Client: What surface of the target does this binder cover?

Consultant: It covers a patch of shikimate kinase from Psychroflexus formed by a strand, the helix that follows it and nearby loops. Every structure and binding effect described here is computed, not measured.

Client: These are the sequences.

Target: MKRIVICGYMGVGKTTIGKLVSEKIKIPFFDLDQLITIHESSSVKQIFEAKGEIYFRKLEHEVLSNFLKSNKEFVLSLGGGTPLYYNNSSICFEPNEILSVYLEATLGLLVDRLIVESADRPIISHLATKNDLEDFIRKHLFERHHIYAKAKHKVKVDAKTPNDISNEIINLMS

Starting minibinder: NKIKKAIKKFIRKLTKLIDEKEYLKSLLKYPEYFTEKIQERIKEMLKEAIKKIKELVKKFIKEIKRLLNN

A model of the two together, with the target as the first chain:
Amino acid sequence: MKRIVICGYMGVGKTTIGKLVSEKIKIPFFDLDQLITIHESSSVKQIFEAKGEIYFRKLEHEVLSNFLKSNKEFVLSLGGGTPLYYNNSSICFEPNEILSVYLEATLGLLVDRLIVESADRPIISHLATKNDLEDFIRKHLFERHHIYAKAKHKVKVDAKTPNDISNEIINLMS
Amino acid sequence: NKIKKAIKKFIRKLTKLIDEKEYLKSLLKYPEYFTEKIQERIKEMLKEAIKKIKELVKKFIKEIKRLLNN
């Protein structure tokens, strides 16, 4: 049975890497935010606006918990905030039958990727300069790093192709 | 300029919708992961994503024609 959970900061490539792993091992890929939108028939933004963050985080926990209980084979990418709430890090990272991976990028790589994508990401779209973005990401990542690091494995992404990273993850399965 | 900006915005939006469409299609390859109700919801969301793609392309063509005629 193959159960893979991928966590990490926004812009690190969780979806790209997760899809590649899924294709190589022939196990379906799921994105937790998308599972939530399917269950609610609403976007994450719409859920936040209509019902608030407390509701969203409870829903996130319930969808995550049920998904993990009901399925034996998957590649699942978490939202950047998912591990911070409820016992989500525990149910994802502690079980021996789940291969949990923290995709870690340097601050510089994250800044370079996110400055290109900033208009599409509300949490950073208002930041005017590269230095403002860097300062925000540094603090925001610092607040989250310790929880991501609870994943059983850490894979550094800098200077590696998506193919290299996906193969590194697959090698952890053996 | 305005045309370059419009193309960039269109490509961003189109890529997002195509990714959503392809992801929803991929989920339907694994129906055993979902109840029948959720499978129907995925199918409905797929149809809506396709509709949004068609509407976005139509809107973009109209916008480009407007910009080229000015």
């Amino acid at each position: 049975m193959k159960r893979i959970v991928i966590c990490g900061y926004m812009g690190v490539g969780k979806t790209t890497i997760g899809k590649l792993v899924s294709e190589k091992i022939k196990i379906p890929f799921f994105d937790l935010d998308q599972l939530i939108t399917i269950h609610e028939s609403s976007s994450v933004k719409q859920i936040f606006e209509a019902k608030g963050e407390i509701y969203f985080r409870k829903l996130e926990h319930e969808v995550l918990s049920n998904f993990l209980k009901s399925n034996k084979e998957f590649v699942l990418s978490l939202g950047g905030g998912t591990p911070l709430y409820y016992n989500n890090s525990s149910i994802c990272f502690e079980p021996n039958e789940i291969l949990s991976v923290y995709l870690e990028a340097t601050l510089g790589l994250l800044v370079d990727r996110l400055i290109v994508e900033s208009a599409d990401r509300p949490i950073i779209s208002h930041l005017a300069t590269k230095n403002d973005l860097e300062d925000f990401i540094r603090k925001h990542l610092f607040e989250r790093h310790h929880i991501y690091a609870k994943a059983k494995h850490k894979v550094k992404v800098d200077a590696k192709t998506p193919n290299d990273i996906s193969n590194e993850i697959i090698n952890l399965m053996s | 300029n305005k045309i370059k900006k419009a193309i960039k915005k269109f490509i961003r939006k189109l890529t997002k919708l195509i990714d959503e469409k392809e992801y929803l299609k991929s989920l339907l390859k694994y129906p055993e992961y979902f109840t029948e109700k959720i499978q129907e919801r995925i199918k409905e969301m797929l149809k809506e994503a396709i509709k949004k793609i068609k509407e976005l392309v139509k809107k973009f063509i109209k916008e480009i024609k407007r910009l080229l005629n000015n």

What does R12E/Y23W/R41E do?

Consultant: It is predicted to be strongly deleterious, and no reliable complex emerges. In the starting design, binder Arg12 forms a salt bridge with target Asp120. Binder Tyr23 lies against target Phe29 and Gln34 and hydrogen-bonds to the Asp31 backbone, while binder Arg41 bonds to target Ser41 and the backbone of Ile38 and His39. Reversed charges and a larger ring could each disrupt this, so blame cannot be assigned.

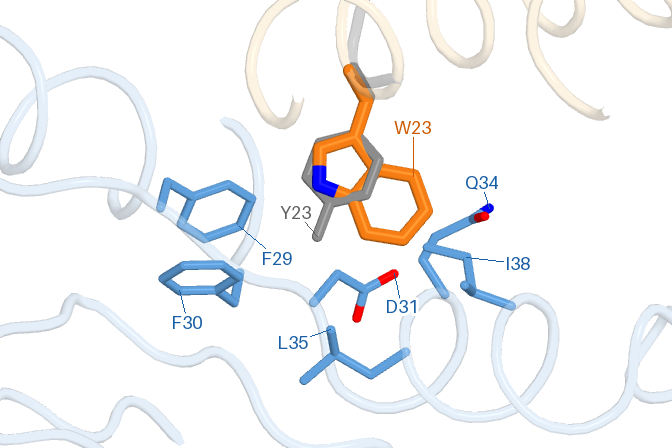
Y23W is laid onto the starting pose near target Phe29, Asp31 and Gln34, with the old side chain gray, the new one orange and target residues blue. Throughout, dashed lines are the polar contacts of just the one model drawn; a bond that most other predictions lack is treated as absent in the text.

Client: How about S26T/R41N?

Consultant: This variant is predicted to bind more tightly and becomes the parent. Binder Asn41 gives up the bond to target His39, but keeps those to Ser41 and the Ile38 backbone and now nestles against Ile38. Binder Tyr23, Ile38 and Met45 also gain contacts. A short amide may fit this helix end better than arginine, although binder Thr26, which makes no lasting target contact, could contribute indirectly.

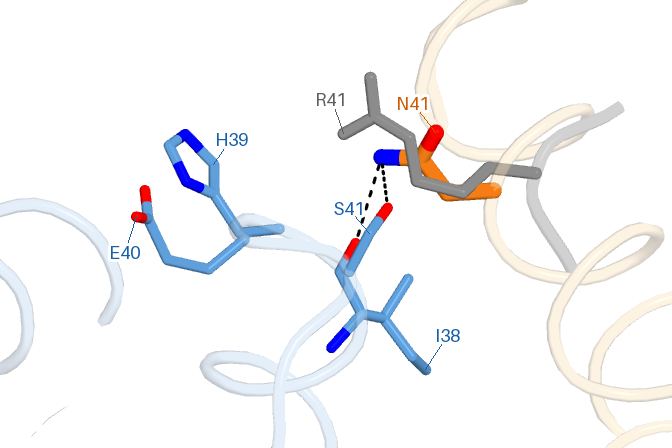
R41N is shown beside target Ile38, His39 and Ser41.

Client: And F34Y/M45L?

Consultant: That is expected to hurt badly, leaving no trustworthy pose, so the parent stays. There, binder Phe34 in the loop rests on target Phe30, and binder Met45 in the second helix spans target Thr37 and Ile38. Branched leucine may lack methionine's reach, but the substitutions are not separated.

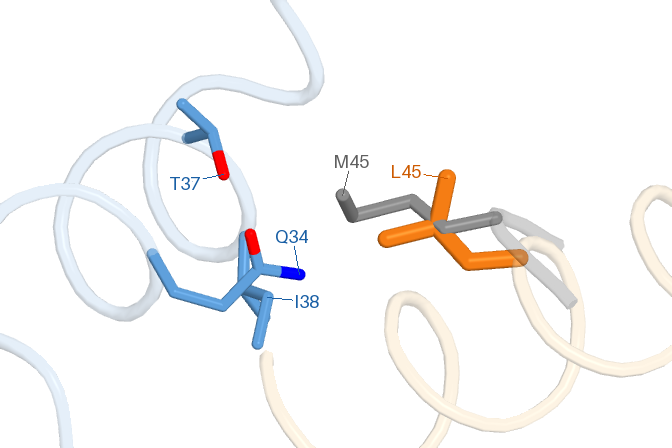
M45L is shown with target Gln34, Thr37 and Ile38.

Client: What about Y30W/F34Y/V57I?

Consultant: It is predicted to bind far more weakly, with no dependable placement. In the parent, binder Tyr30 covers target Pro28 and binder Phe34 meets target Phe30, while binder Val57 has no regular target contact. Enlarging both rings might disturb the loop, but the contacts do not identify a cause.

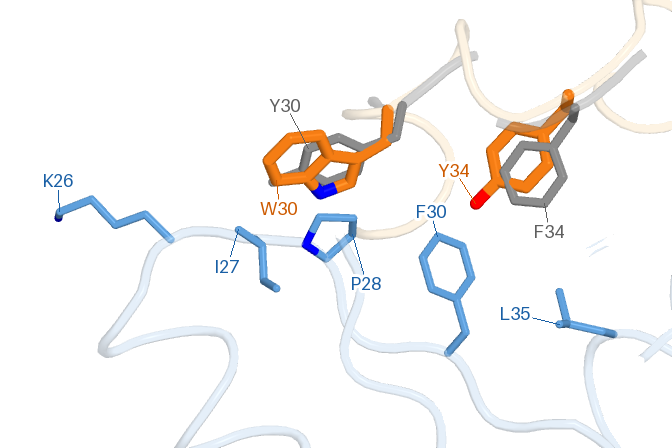
Y30W and F34Y are shown near target Pro28, Phe30 and Leu35.

Client: What happens with Y30V/Y33I/M45L?

Consultant: The prediction is strongly deleterious, and the binder's position is again unresolved. The parent's Tyr33 touches target Pro28, Phe30 and Asn71 and hydrogen-bonds to the Glu73 backbone. Small branched residues at binder positions 30 and 33 plausibly cannot replace those broad rings. M45L also recurs, which makes it suspect without isolating it.

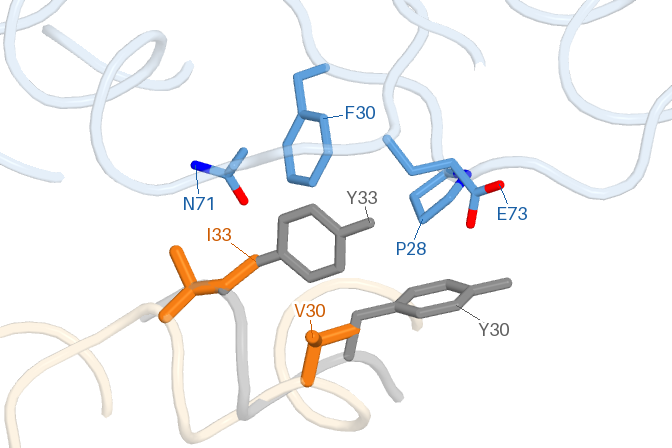
Y33I and Y30V are shown with target Pro28, Phe30, Asn71 and Glu73.

Client: How does L27Q/F34Y/I38E fare?

Consultant: It is predicted to bind much more tightly and is the new parent. Binder Gln27 keeps leucine's contact with target Phe30 and adds a hydrogen bond to the Phe29 backbone, as an amide can along an exposed strand edge. Binder Tyr34 reaches beyond target Phe30 to Leu35 and Ile38, and binder Glu38 touches target Ile38 as well as His39.

The binder's loop also gains contacts with target Phe67 and Lys72, while binder Tyr23 loses a bond to target Phe29 and binder Asn41 one to target Ser41. Credit belongs to the combination. F34Y also appears in variants predicted to fare badly, so its value may depend on its partners.

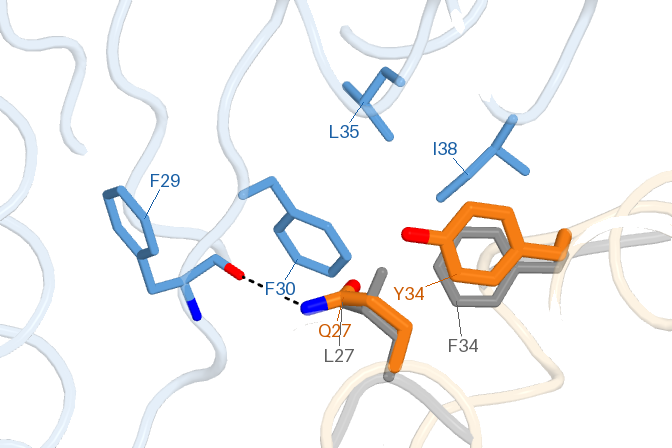
F34Y and L27Q are shown against target Phe29, Phe30, Leu35 and Ile38.

Client: What does Y34W/E38N do from there?

Consultant: It is expected to hurt, so it is dropped. Binder Trp34 meets the same target residues as tyrosine, but the shorter binder Asn38 no longer reaches target His39. The loop also loses target Phe67 and Lys72 while regaining Asn71, suggesting a shift that either substitution could cause.

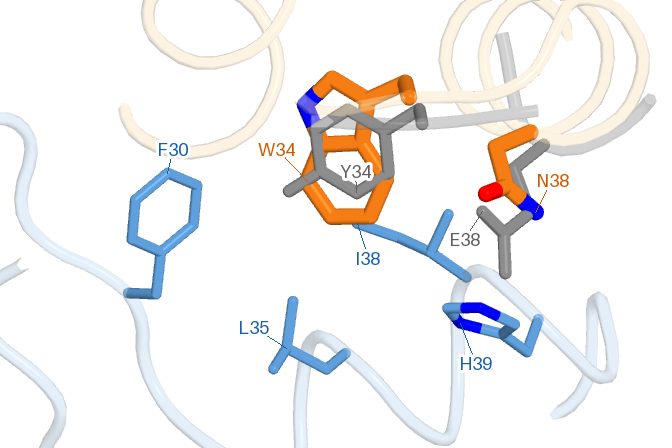
Y34W and E38N are shown with target Phe30, Leu35, Ile38 and His39.

Client: And K9R/Y30W/K59E?

Consultant: This is predicted to be neutral, and the parent is kept. Binder Trp30 covers target Pro28 just as tyrosine does, consistent with proline's liking for aromatic faces. Binder positions 9 and 59 make no sustained target contact before or after.

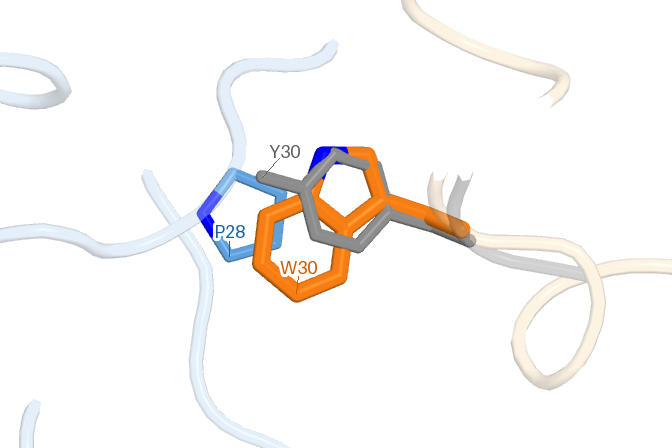
Y30W is shown next to target Pro28.

Client: What about Y30W/E44K?

Consultant: Predicted binding is essentially unchanged, so the parent stands. Binder Trp30 again lies on target Pro28. Binder Lys44 grazes target Ser41, where glutamate had no regular contact, and binder Lys16 meets target Asp120, with no evident net gain.

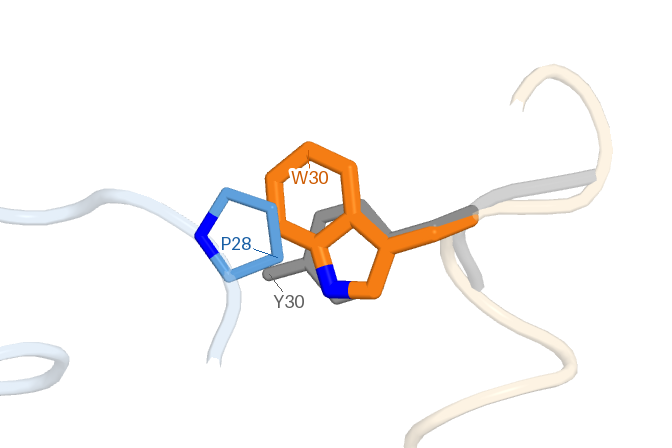
Y30W is shown against target Pro28.

Client: And E22D/Y30W?

Consultant: It is expected neither to help nor to hurt, and is not carried forward. Neither acid at binder position 22 engages the target consistently, and the larger ring at binder position 30 finds nothing beyond target Pro28.

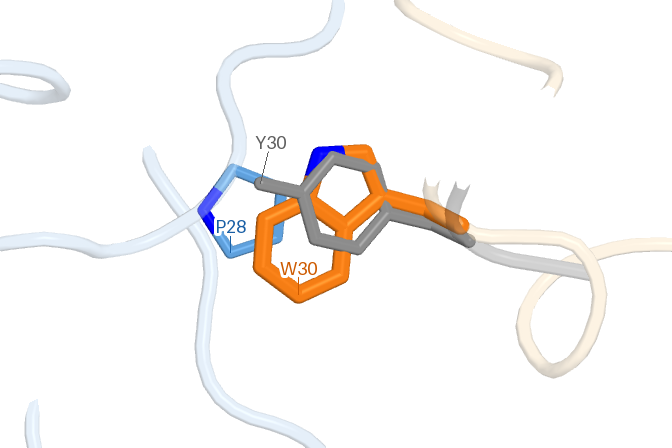
Y30W is shown with target Pro28.

Client: What does N1S/K5E do?

Consultant: The predicted effect is neutral, leaving the parent in place. Both positions lie near the binder's amino terminus and form no persistent target contact, which probably explains why even a charge reversal is tolerated.

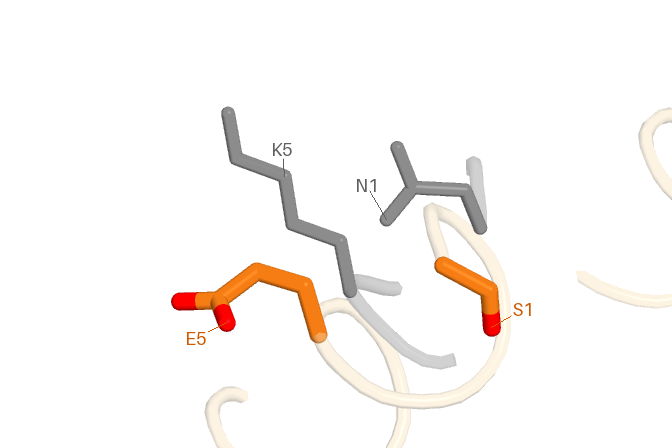
N1S and K5E are shown, with no target residue close enough to draw.

Client: How about Y23D/Y34N?

Consultant: That variant is predicted to bind much more weakly and is set aside. Binder Asp23 forms a salt bridge with target Lys19, but abandons tyrosine's contacts with Phe29, Asp31 and Gln34, including the backbone bond. Binder Asn34 only brushes target Ile38, leaving Phe30 and Leu35, and binder Gln27 loses its bond to target Phe29. A salt bridge seems a poor trade for these rings.

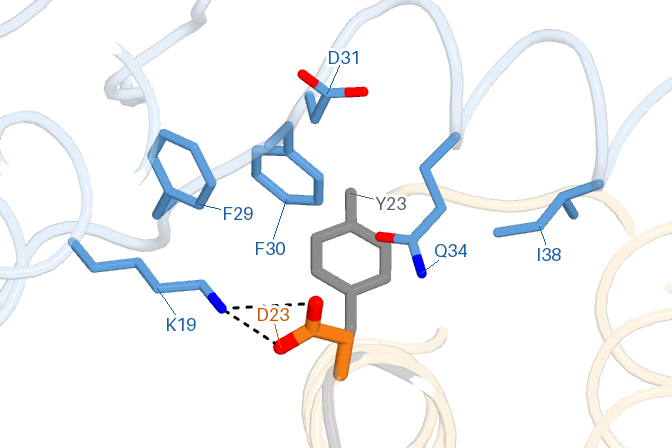
Y23D is shown among target Lys19, Phe29, Asp31 and Gln34.

Client: What happens with Y30F/Y33F/E38L?

Consultant: It is expected to hurt greatly, so the parent remains. Binder Phe30, Phe33 and Leu38 keep their predecessors' packing partners, but binder Phe33 lacks the hydrogen bond to the target Glu73 backbone. The missing hydroxyl is a plausible cause, though the other substitutions also remove polar groups. New bonds from binder Lys16 to target Asp120 and binder Asn41 to target Ser41 apparently do not compensate.

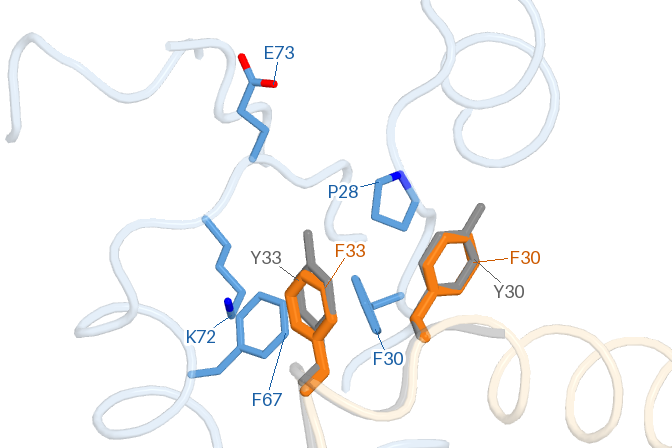
Y33F and Y30F are shown with target Pro28, Phe30, Phe67, Lys72 and Glu73.

Client: And L24F/I42Y?

Consultant: This is predicted to be highly deleterious and is not kept. In the parent, binder Leu24 and Ile42 both press against target Ile38. Binder Tyr42 holds that contact, but binder Phe24 merely skims target Gln34. Binder Met45 also loses target Ile38, and binder Tyr33 loses target Phe67. The rings may be too bulky around this protruding isoleucine.

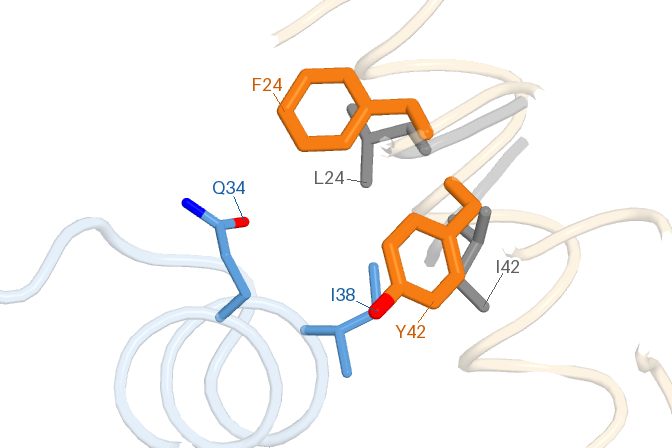
I42Y and L24F are shown near target Gln34 and Ile38.

Client: What about Y23N/Q27W?

Consultant: Binding is predicted to be far weaker. Binder Asn23 hydrogen-bonds to target Lys19 instead of lying along the strand. Binder Trp27 turns toward target Gln34 and Ile38, giving up Phe30 and the Phe29 backbone bond. Binder Leu24 loses target Ile38, and the loop loses target Lys72. Releasing the strand edge probably accounts for much of this.

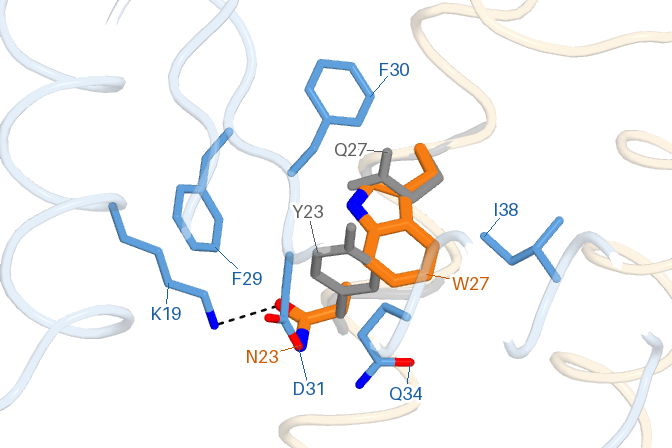
Y23N and Q27W are shown with target Lys19, Phe29, Phe30, Asp31, Gln34 and Ile38.

Client: Which design comes out best?

Consultant: The one carrying S26T/L27Q/F34Y/I38E/R41N. It has a confidently modelled interface and is predicted to bind much more tightly than the start.

Its sequence is: NKIKKAIKKFIRKLTKLIDEKEYLKTQLKYPEYYTEKEQENIKEMLKEAIKKIKELVKKFIKEIKRLLNN

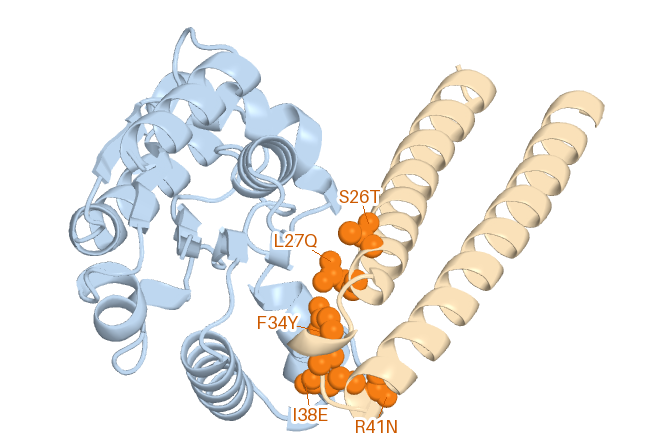
The whole final complex shows the target in pale blue and the binder in pale orange, with side chains that differ from the start as orange spheres.

Client: So what does this target want from a binder?

Consultant: The predictions favor side chains that combine packing with backbone hydrogen bonds: binder Tyr23 to target Asp31, Gln27 to target Phe29, and Tyr33 to target Glu73. They favor an aromatic at binder position 30, tyrosine or tryptophan, over target Pro28, and Tyr34 across target Phe30, Leu35 and Ile38, at least alongside Gln27 and Glu38.

Around target Ile38, they favor aliphatic side chains at binder Leu24, Ile42 and Met45, with the long polar Glu38 reaching target His39 and the short Asn41 bonding to the helix backbone. Binder Arg12 supplies a positive partner for target Asp120.

They disfavor small polar replacements for the tyrosines at binder positions 23 and 34, losing the hydroxyl at 33, and bulky rings at 24, 27 and 42, with leucine at 45 also suspect. Since these substitutions come in groups, each individual preference remains an inference.